# Fitting a minibinder to a hydrophobic site on TIC 32

A site rich in leucine, isoleucine and valine poses a problem of shape: its greasy side chains offer plenty of surface to bury, but no hydrogen bonds to orient a partner. Here such a site belonged to the chloroplastic short-chain dehydrogenase TIC 32, and the partner was a 94-residue minibinder.

Target sequence, possibly only part of the protein: MFGFLKQRRQTPSGFSSSSAAEEVTAGIDGSGLVAIVTGASSGIGAETCRVLALRGVRVVMGVRTPSAGERVKEEIVKNVPAAGIDVLQLDVSSMSSVKRFADNFNGLNLPLNILM

Starting binder: SNLKALRELLKKKNPQFYDEELLKKVAKKLGESVEEVRDILESFYSAAIIFKDAKGKGNLIIFPHLGPGSKVPLEEQEKLVEKYRKAGIKVAVL

Here is the predicted structure of the unmutated complex.
């Protein structure tokens, strides 16, 4: 069974991960949910943010470099104009950055449903 | 373990992060205790998440990456995904 699903997830372009994520989440309504995505300016992190935003999830991007996060946000909003995306600095290798990020997120008074 | 520390810091103001009612539903579908489910999900440093279903209709677990960087071996990660799907839990692997 799982091998059959792997075959269906491959695309003509040879990129399977982004197509698979969008395909497997199709029809899910994420409205009212809030996600933190760490490493959100990376290729995998950025795609995660895009798919969650497409499904109506409010995304808080945790990025080492805020300007890189803002560029990813801009790209997502071009295709998902109603996307709710916040960009906050986060270096997961630094405990002081982790503590500051947590304080900043908690100050937003949002629910937290997803941490990636 | 800094991600675990982040989770603990966030839980102080978000006590419903792993929503207990959602964990109970998943545990019931799996035939496991809530604590067993929580321990498994927390063993994925970067992967396993339960959508809190704001509409009250269903559960989705997202594994944003299956790979050798987790403390859980890749073979066990794949078996867990299959176990959850066989129990009727929606699972997305990004």

All structures and changes in binding came from computation, not experiment. Each mutant was built on the best design so far, and all mutations were in the binder.

## L6M + I49T + K52L

L6, in the binder's first helix, touched target V98, F101 and A102. In the first strand, I49 met target I114, while K52 had no stable contact. Compared with the starting design, the mutant was predicted to reduce affinity sharply. It could not be placed reliably on the target, so no contacts explained the loss.

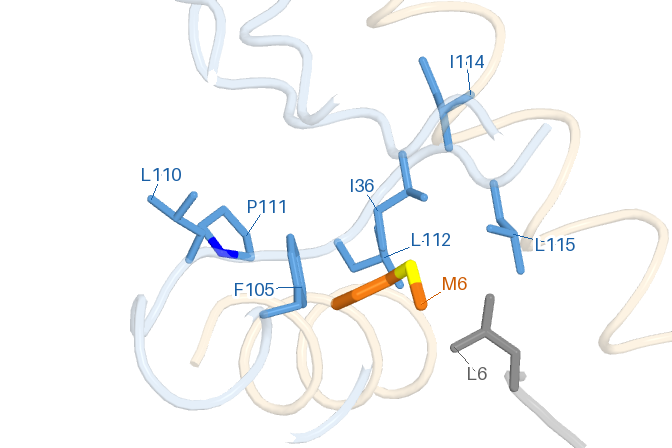
L6M overlaid on the earlier pose near target I36, F105 and L112, with the old side chain gray, the new one orange and target residues blue. Each close-up shows one of several predicted models, with close polar atoms joined by dashes; only those that persist from model to model count as bonds in the text.

## N2H + A5I + I50Q + V93Q

N2 hydrogen-bonded to the backbone of target V92 and, like A5, lay against target M95. I50 had no regular partner, and V93 grazed target V24. This mutant fell far short of the starting design in predicted binding. Its pose was also uncertain, leaving the cause open.

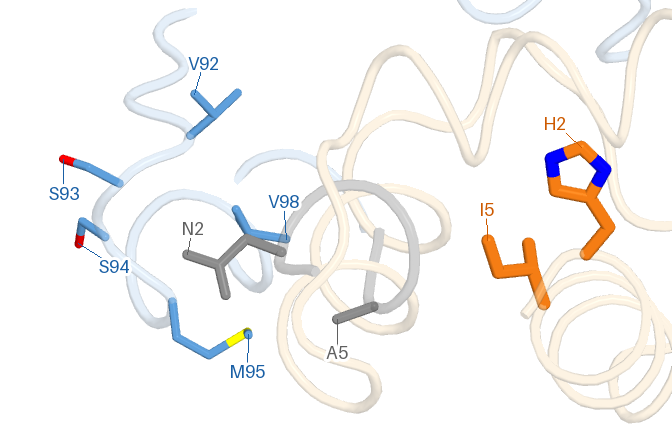
N2H + A5I overlaid on the earlier pose near target V92 and M95.

## Y18E + A48S + I61Y + H65Q

None of these residues, Y18 in a loop and the others in the first two strands, consistently touched the target. Benchmarked against the starting design, the mutant ranked higher for predicted binding, and all four mutations were carried forward.

In a shifted pose, S48 met target I114 and hydrogen-bonded to the backbone of target L115. Y61 reached target I28, Q65 reached target M116, and E18 stayed uninvolved. Binder I50 and F63 took over target I114 from I49. The new hydroxyl at position 48 may have aligned the strand, although no mutation was tested alone.

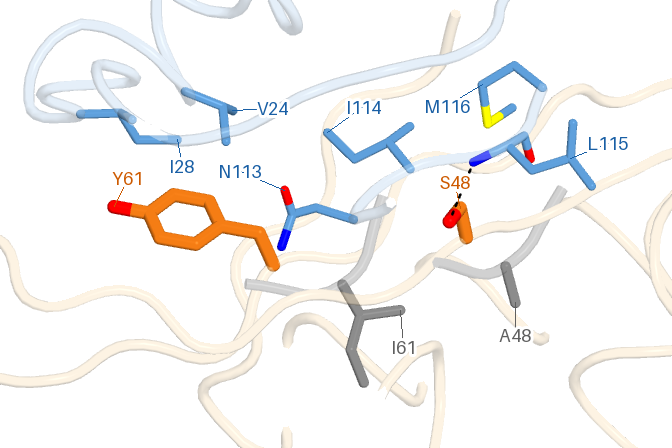
A48S + I61Y with target I28, I114 and L115.

## L6E + K13I + V93L

L6 rested on target V98 and F101, and K13 on target N106, while V93 now had no stable contact. The mutant was dropped, being predicted to bind far worse than the best design so far. No dependable pose emerged, but burying a carboxylate among hydrophobic side chains would plausibly be costly.

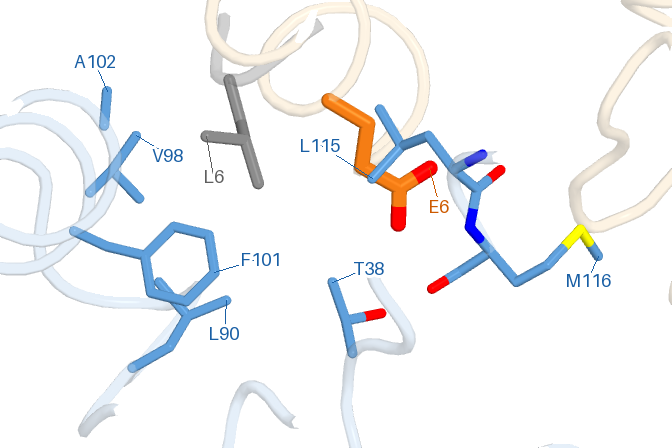
L6E overlaid on the earlier pose near target V98 and F101.

## L6M + E78Q + A92Q

L6 touched target V98 and F101, third-strand A92 touched target V24, and E78, in the fourth helix, lacked a partner. Compared with the best design so far, these mutations were predicted to weaken affinity greatly.

M6 kept both contacts and added target L90, while Q92 only brushed target I28. The pose moved, separating binder F63 from target I114 and binder Q65 from target M116. Either the flexible methionine or the larger, polar residue at 92 could have disturbed the fit.

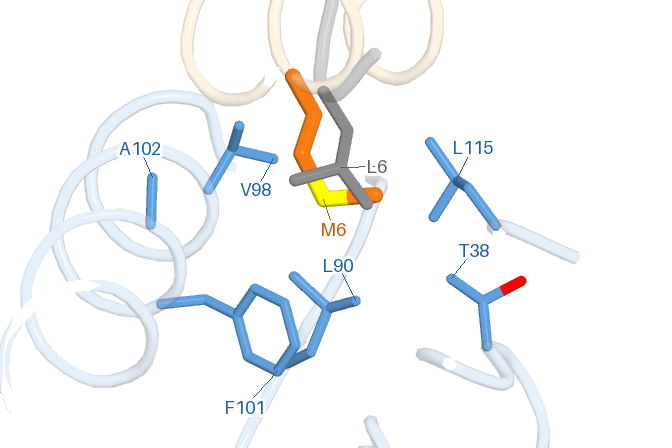
L6M with target L90, V98 and F101.

## N2S + L3Q

At the start of the first helix, N2 bonded to the target's V92 backbone and touched its M95, while L3 skimmed target T38. The binder carrying this pair badly underperformed the best design so far in modelled binding.

S2 preserved the hydrogen bond but lost target M95, and Q3 only grazed target T38 and M116. The bond alone was apparently insufficient, perhaps because nonpolar surface around it mattered too.

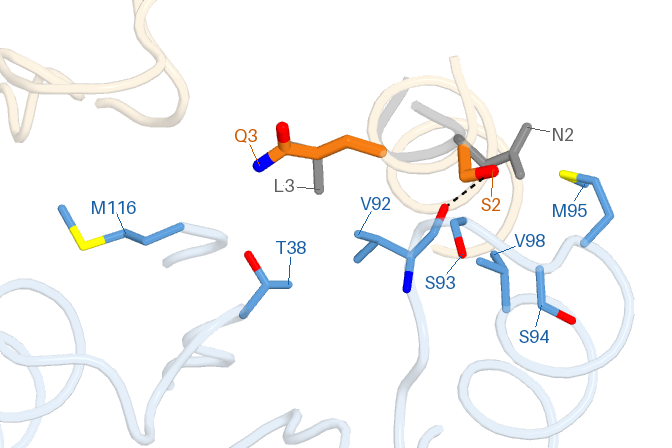
N2S + L3Q with target T38, V92 and M95.

## L10W + A47M

L10, on the first helix, nestled among target I36, A102, F105 and L112, whereas A47 had no lasting contact. Against the best design so far, the mutant ranked far lower for predicted binding.

W10 retained only target L112 and added L115, which binder M47 also brushed. The binder shifted, and its A5, R7 and K13 lost their previous partners. The indole was probably too bulky for the space that leucine had filled.

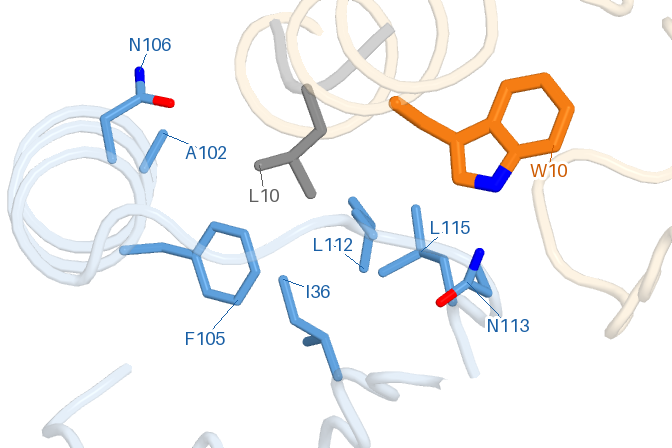
L10W with target I36, F105, L112 and L115.

## Y61P + P64F + A92V

Y61 lay against target I28 and A92 against target V24, while P64 had no stable contact. This mutant was set aside, as it was predicted to bind worse than the best design so far.

P61 still met target I28, V92 added target T25, and F64 found no partner. As the pose changed, binder F63 lost target I114. Proline lacks a backbone NH and may have distorted the second strand.

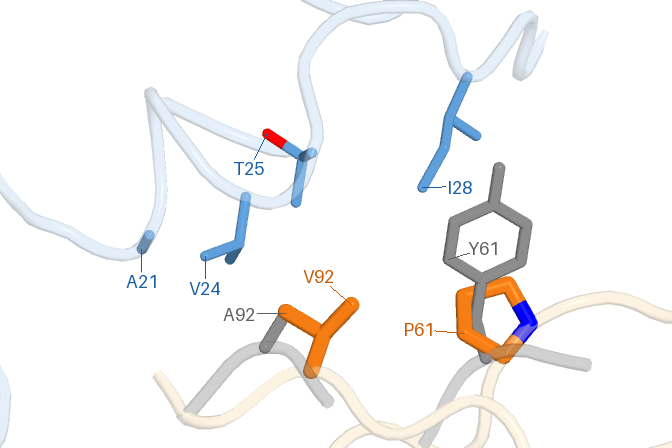
A92V + Y61P with target V24, T25 and I28.

## S48M + I50L

S48 touched target I114 and bonded to the target's L115 backbone, and I50 contacted target N113 and I114. Relative to the best design so far, the pair was predicted to reduce affinity severely.

Neither new residue held a target contact, and binder Q65 and L94 both lost target M116. Methionine cannot replace serine's hydroxyl, so the missing hydrogen bond was a likely contributor.

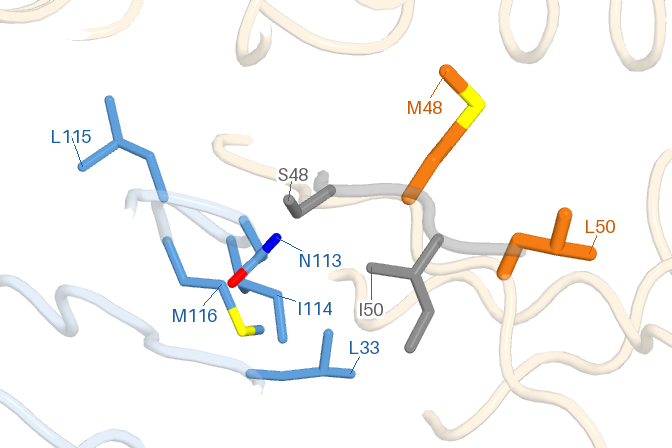
S48M + I50L with target N113, I114 and L115.

## K11S + S46N + S48Y + K55E

Of these four residues, only S48 engaged the target, at I114 and the L115 backbone. The mutant trailed the best design so far by a wide margin in computed binding.

Y48 merely skimmed target L115 and M116, and the other new residues made no stable contact. Binder I50 came away from target N113 and I114. Tyrosine's hydroxyl probably sat too far from the strand to reproduce serine's bond.

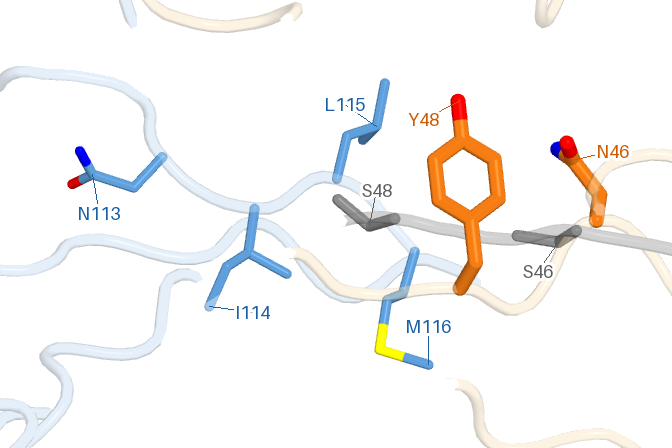
S48Y + S46N with target I114, L115 and M116.

## N14Y + A47K + S48V + V91E

Loop residue N14 touched target L112, S48 held target I114 and L115, V91 grazed target V24, and A47 lacked a partner. Benchmarked against the best design so far, the mutant ranked much lower for predicted binding.

Y14 spread over target F105, P111 and L112 and bonded to the target's L110 backbone, while K47 and E91 made little or no contact. In the altered pose, however, binder V48, I50 and Y61 lost their partners. Losses along the strands seemingly outweighed the richer loop contacts.

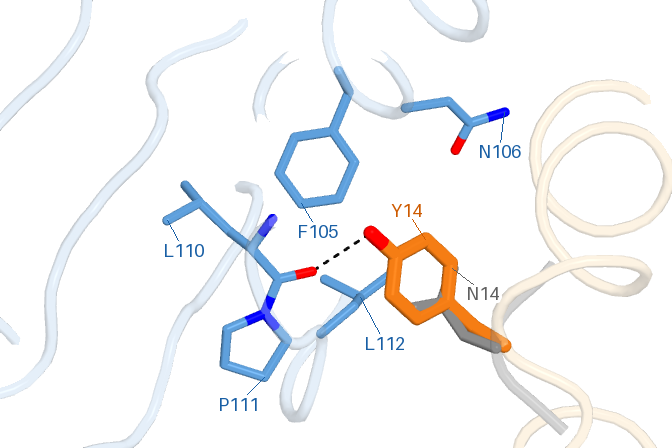
N14Y with target F105, L110, P111 and L112.

## L10K + E82F

L10 occupied the cluster of target I36, A102, F105 and L112, while E82 had no regular contact. The mutant was discarded, with predicted binding far below the best design so far.

Like tryptophan, K10 touched only target L112 and L115, and the pose shifted. F82 gained nothing. Lysine's charge probably suited this hydrophobic cluster poorly.

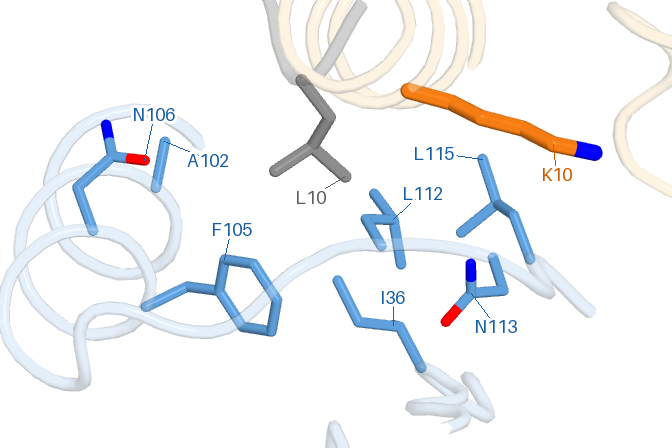
L10K with target I36, F105, L112 and L115.

## R7L + Y61L

R7, on the first helix, leaned on target L115, and Y61 on target I28. Compared with the best design so far, these mutations were expected to lower affinity greatly.

L7 kept its partner, but L61 did not, and the repositioned binder lost contacts from F63 and Q65. Leucine may have lacked the ring's reach at 61, though removing arginine's charge could also have mattered.

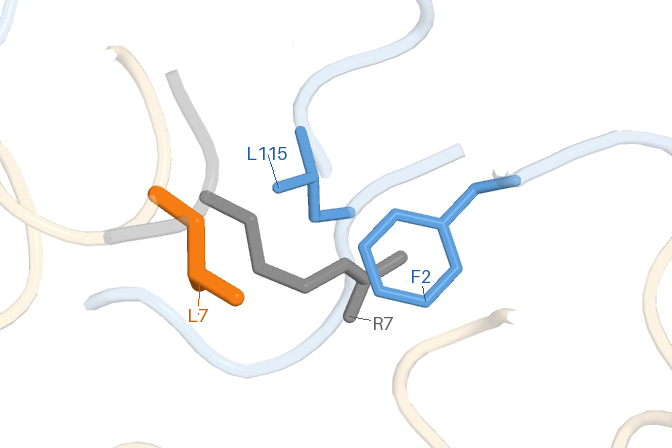
R7L with target F2 and L115.

## F63E + P64Y + K90L

F63, in the second strand, covered target I114 and M116, whereas P64 and K90 had no stable contacts. This mutant greatly underperformed the best design so far in predicted binding.

In a changed pose, E63 hydrogen-bonded to target T48 and kept M116 but lost I114. Y64 stayed unengaged, and L90 brushed target V24 and I28. The polar bond probably could not repay the loss of aromatic packing.

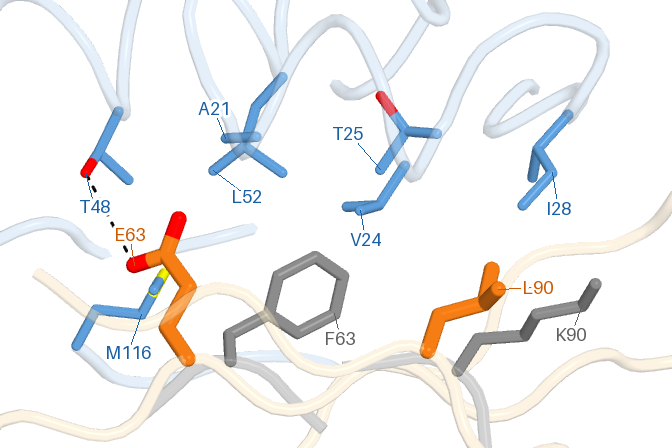
F63E + K90L with target V24, I28, T48 and M116.

## L66D + L74E

Neither L66, in a loop, nor L74, in the fourth helix, consistently touched the target. Set against the best design so far, the mutant ranked far lower for computed binding.

D66 grazed target I44 and E74 had no partner, while binder I50 and A92 lost their contacts. The mutated residues' own contacts did not explain this; replacing leucines with charges might have disturbed the binder's fold.

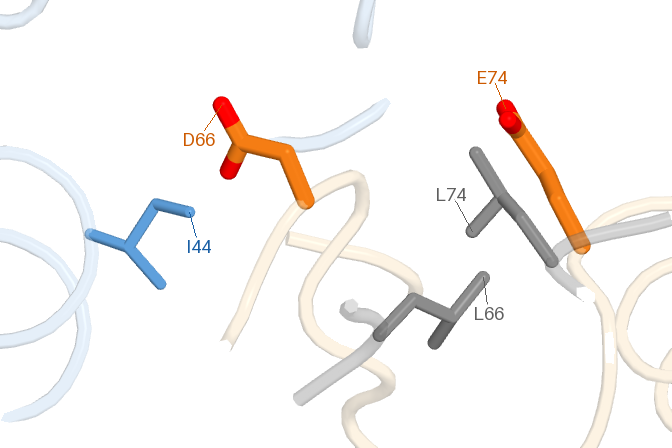
L66D + L74E near target I44, with the old binder overlaid on the new pose.

## I50L + N59Y + P64V

I50 touched target N113 and I114, while second-strand N59 and P64 lacked stable contacts. This mutant was a keeper: predicted to bind better, it became the best design so far.

L50 bridged target L33 and I114. Y59 lay on target I28 and hydrogen-bonded to the target's D29 backbone, V64 skimmed target M116, and binder Y61 added target V24. Tyrosine's reach plausibly helped, though it was not isolated. I50L had fared poorly alongside S48M, suggesting that its fit depended on its neighbors.

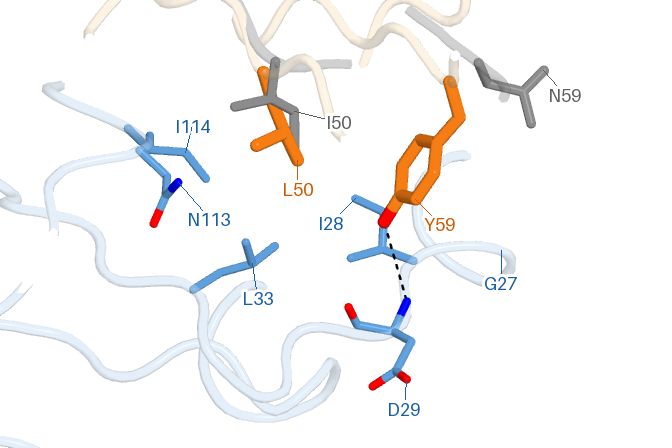
I50L + N59Y with target I28, D29, L33 and I114.

## L6Y + S48Y

L6 still met target V98 and F101, and S48 still held target I114 and the L115 backbone. Compared with the best design so far, the pair was predicted to cut affinity steeply.

Y6 added target T38, L90 and L115, but Y48 had no stable contact. Losing the backbone bond may again have been costly, and the extra contacts at position 6 could have reflected crowding.

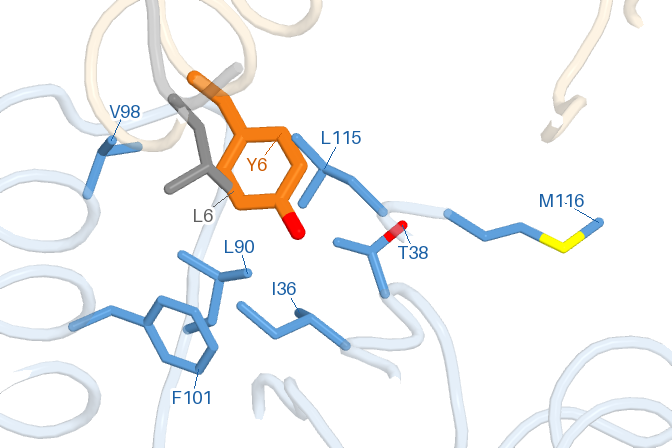
L6Y with target T38, L90, V98, F101 and L115.

## D19S + L22Q

D19, in a loop, and L22, in the second helix, had no lasting target contacts. The binder carrying both mutations outperformed the best design so far in predicted binding, and they were kept. Neither new residue engaged the target, so the contacts did not explain the gain.

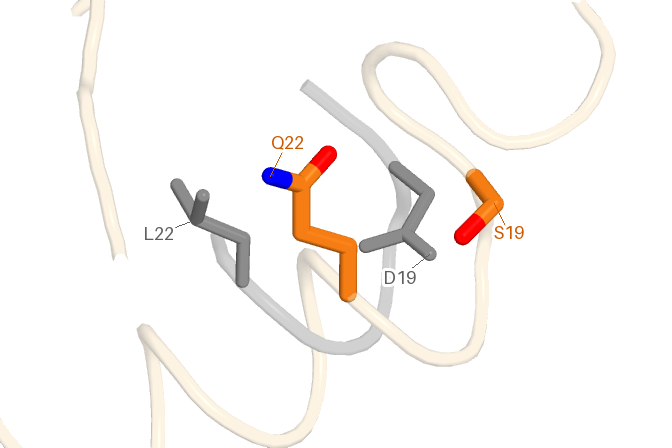
D19S + L22Q, with no target residue near enough to draw.

## The resulting binder

The overall best design carried Y18E + D19S + L22Q + A48S + I50L + N59Y + I61Y + P64V + H65Q. It ranked far above the start for predicted binding, and its interface was modelled with confidence.

Final sequence: SNLKALRELLKKKNPQFESEEQLKKVAKKLGESVEEVRDILESFYSASILFKDAKGKGYLYIFVQLGPGSKVPLEEQEKLVEKYRKAGIKVAVL

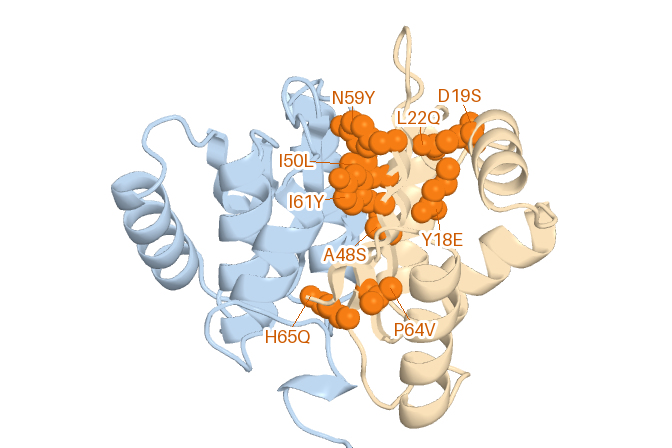
The whole final complex, with the target pale blue, the binder pale orange and side chains that differ from the start as orange spheres.

## What this target wants from a binder

On the first helix, the predictions favored leucines: L6 against target V98 and F101, and L10 among target I36, A102, F105, L112 and L115. Every mutant replacing either ranked far lower, although each carried other mutations too.

On the strands, they favored a small hydroxyl at 48 to bond with the target's L115 backbone, an aliphatic residue at 50 beside target L33 and I114, and aromatic rings at 59, 61 and 63. In the final model, Y59 and Y61 bonded to the backbones of target D29 and G27, respectively, while F63 covered target I28, L52, I114 and M116.

The predictions argued against charges at binder positions 6, 10 and 63, large rings at 6 and 10, and bulkier replacements for S48. They also favored keeping the helix and strands seated together over adding contacts to one at the other's expense.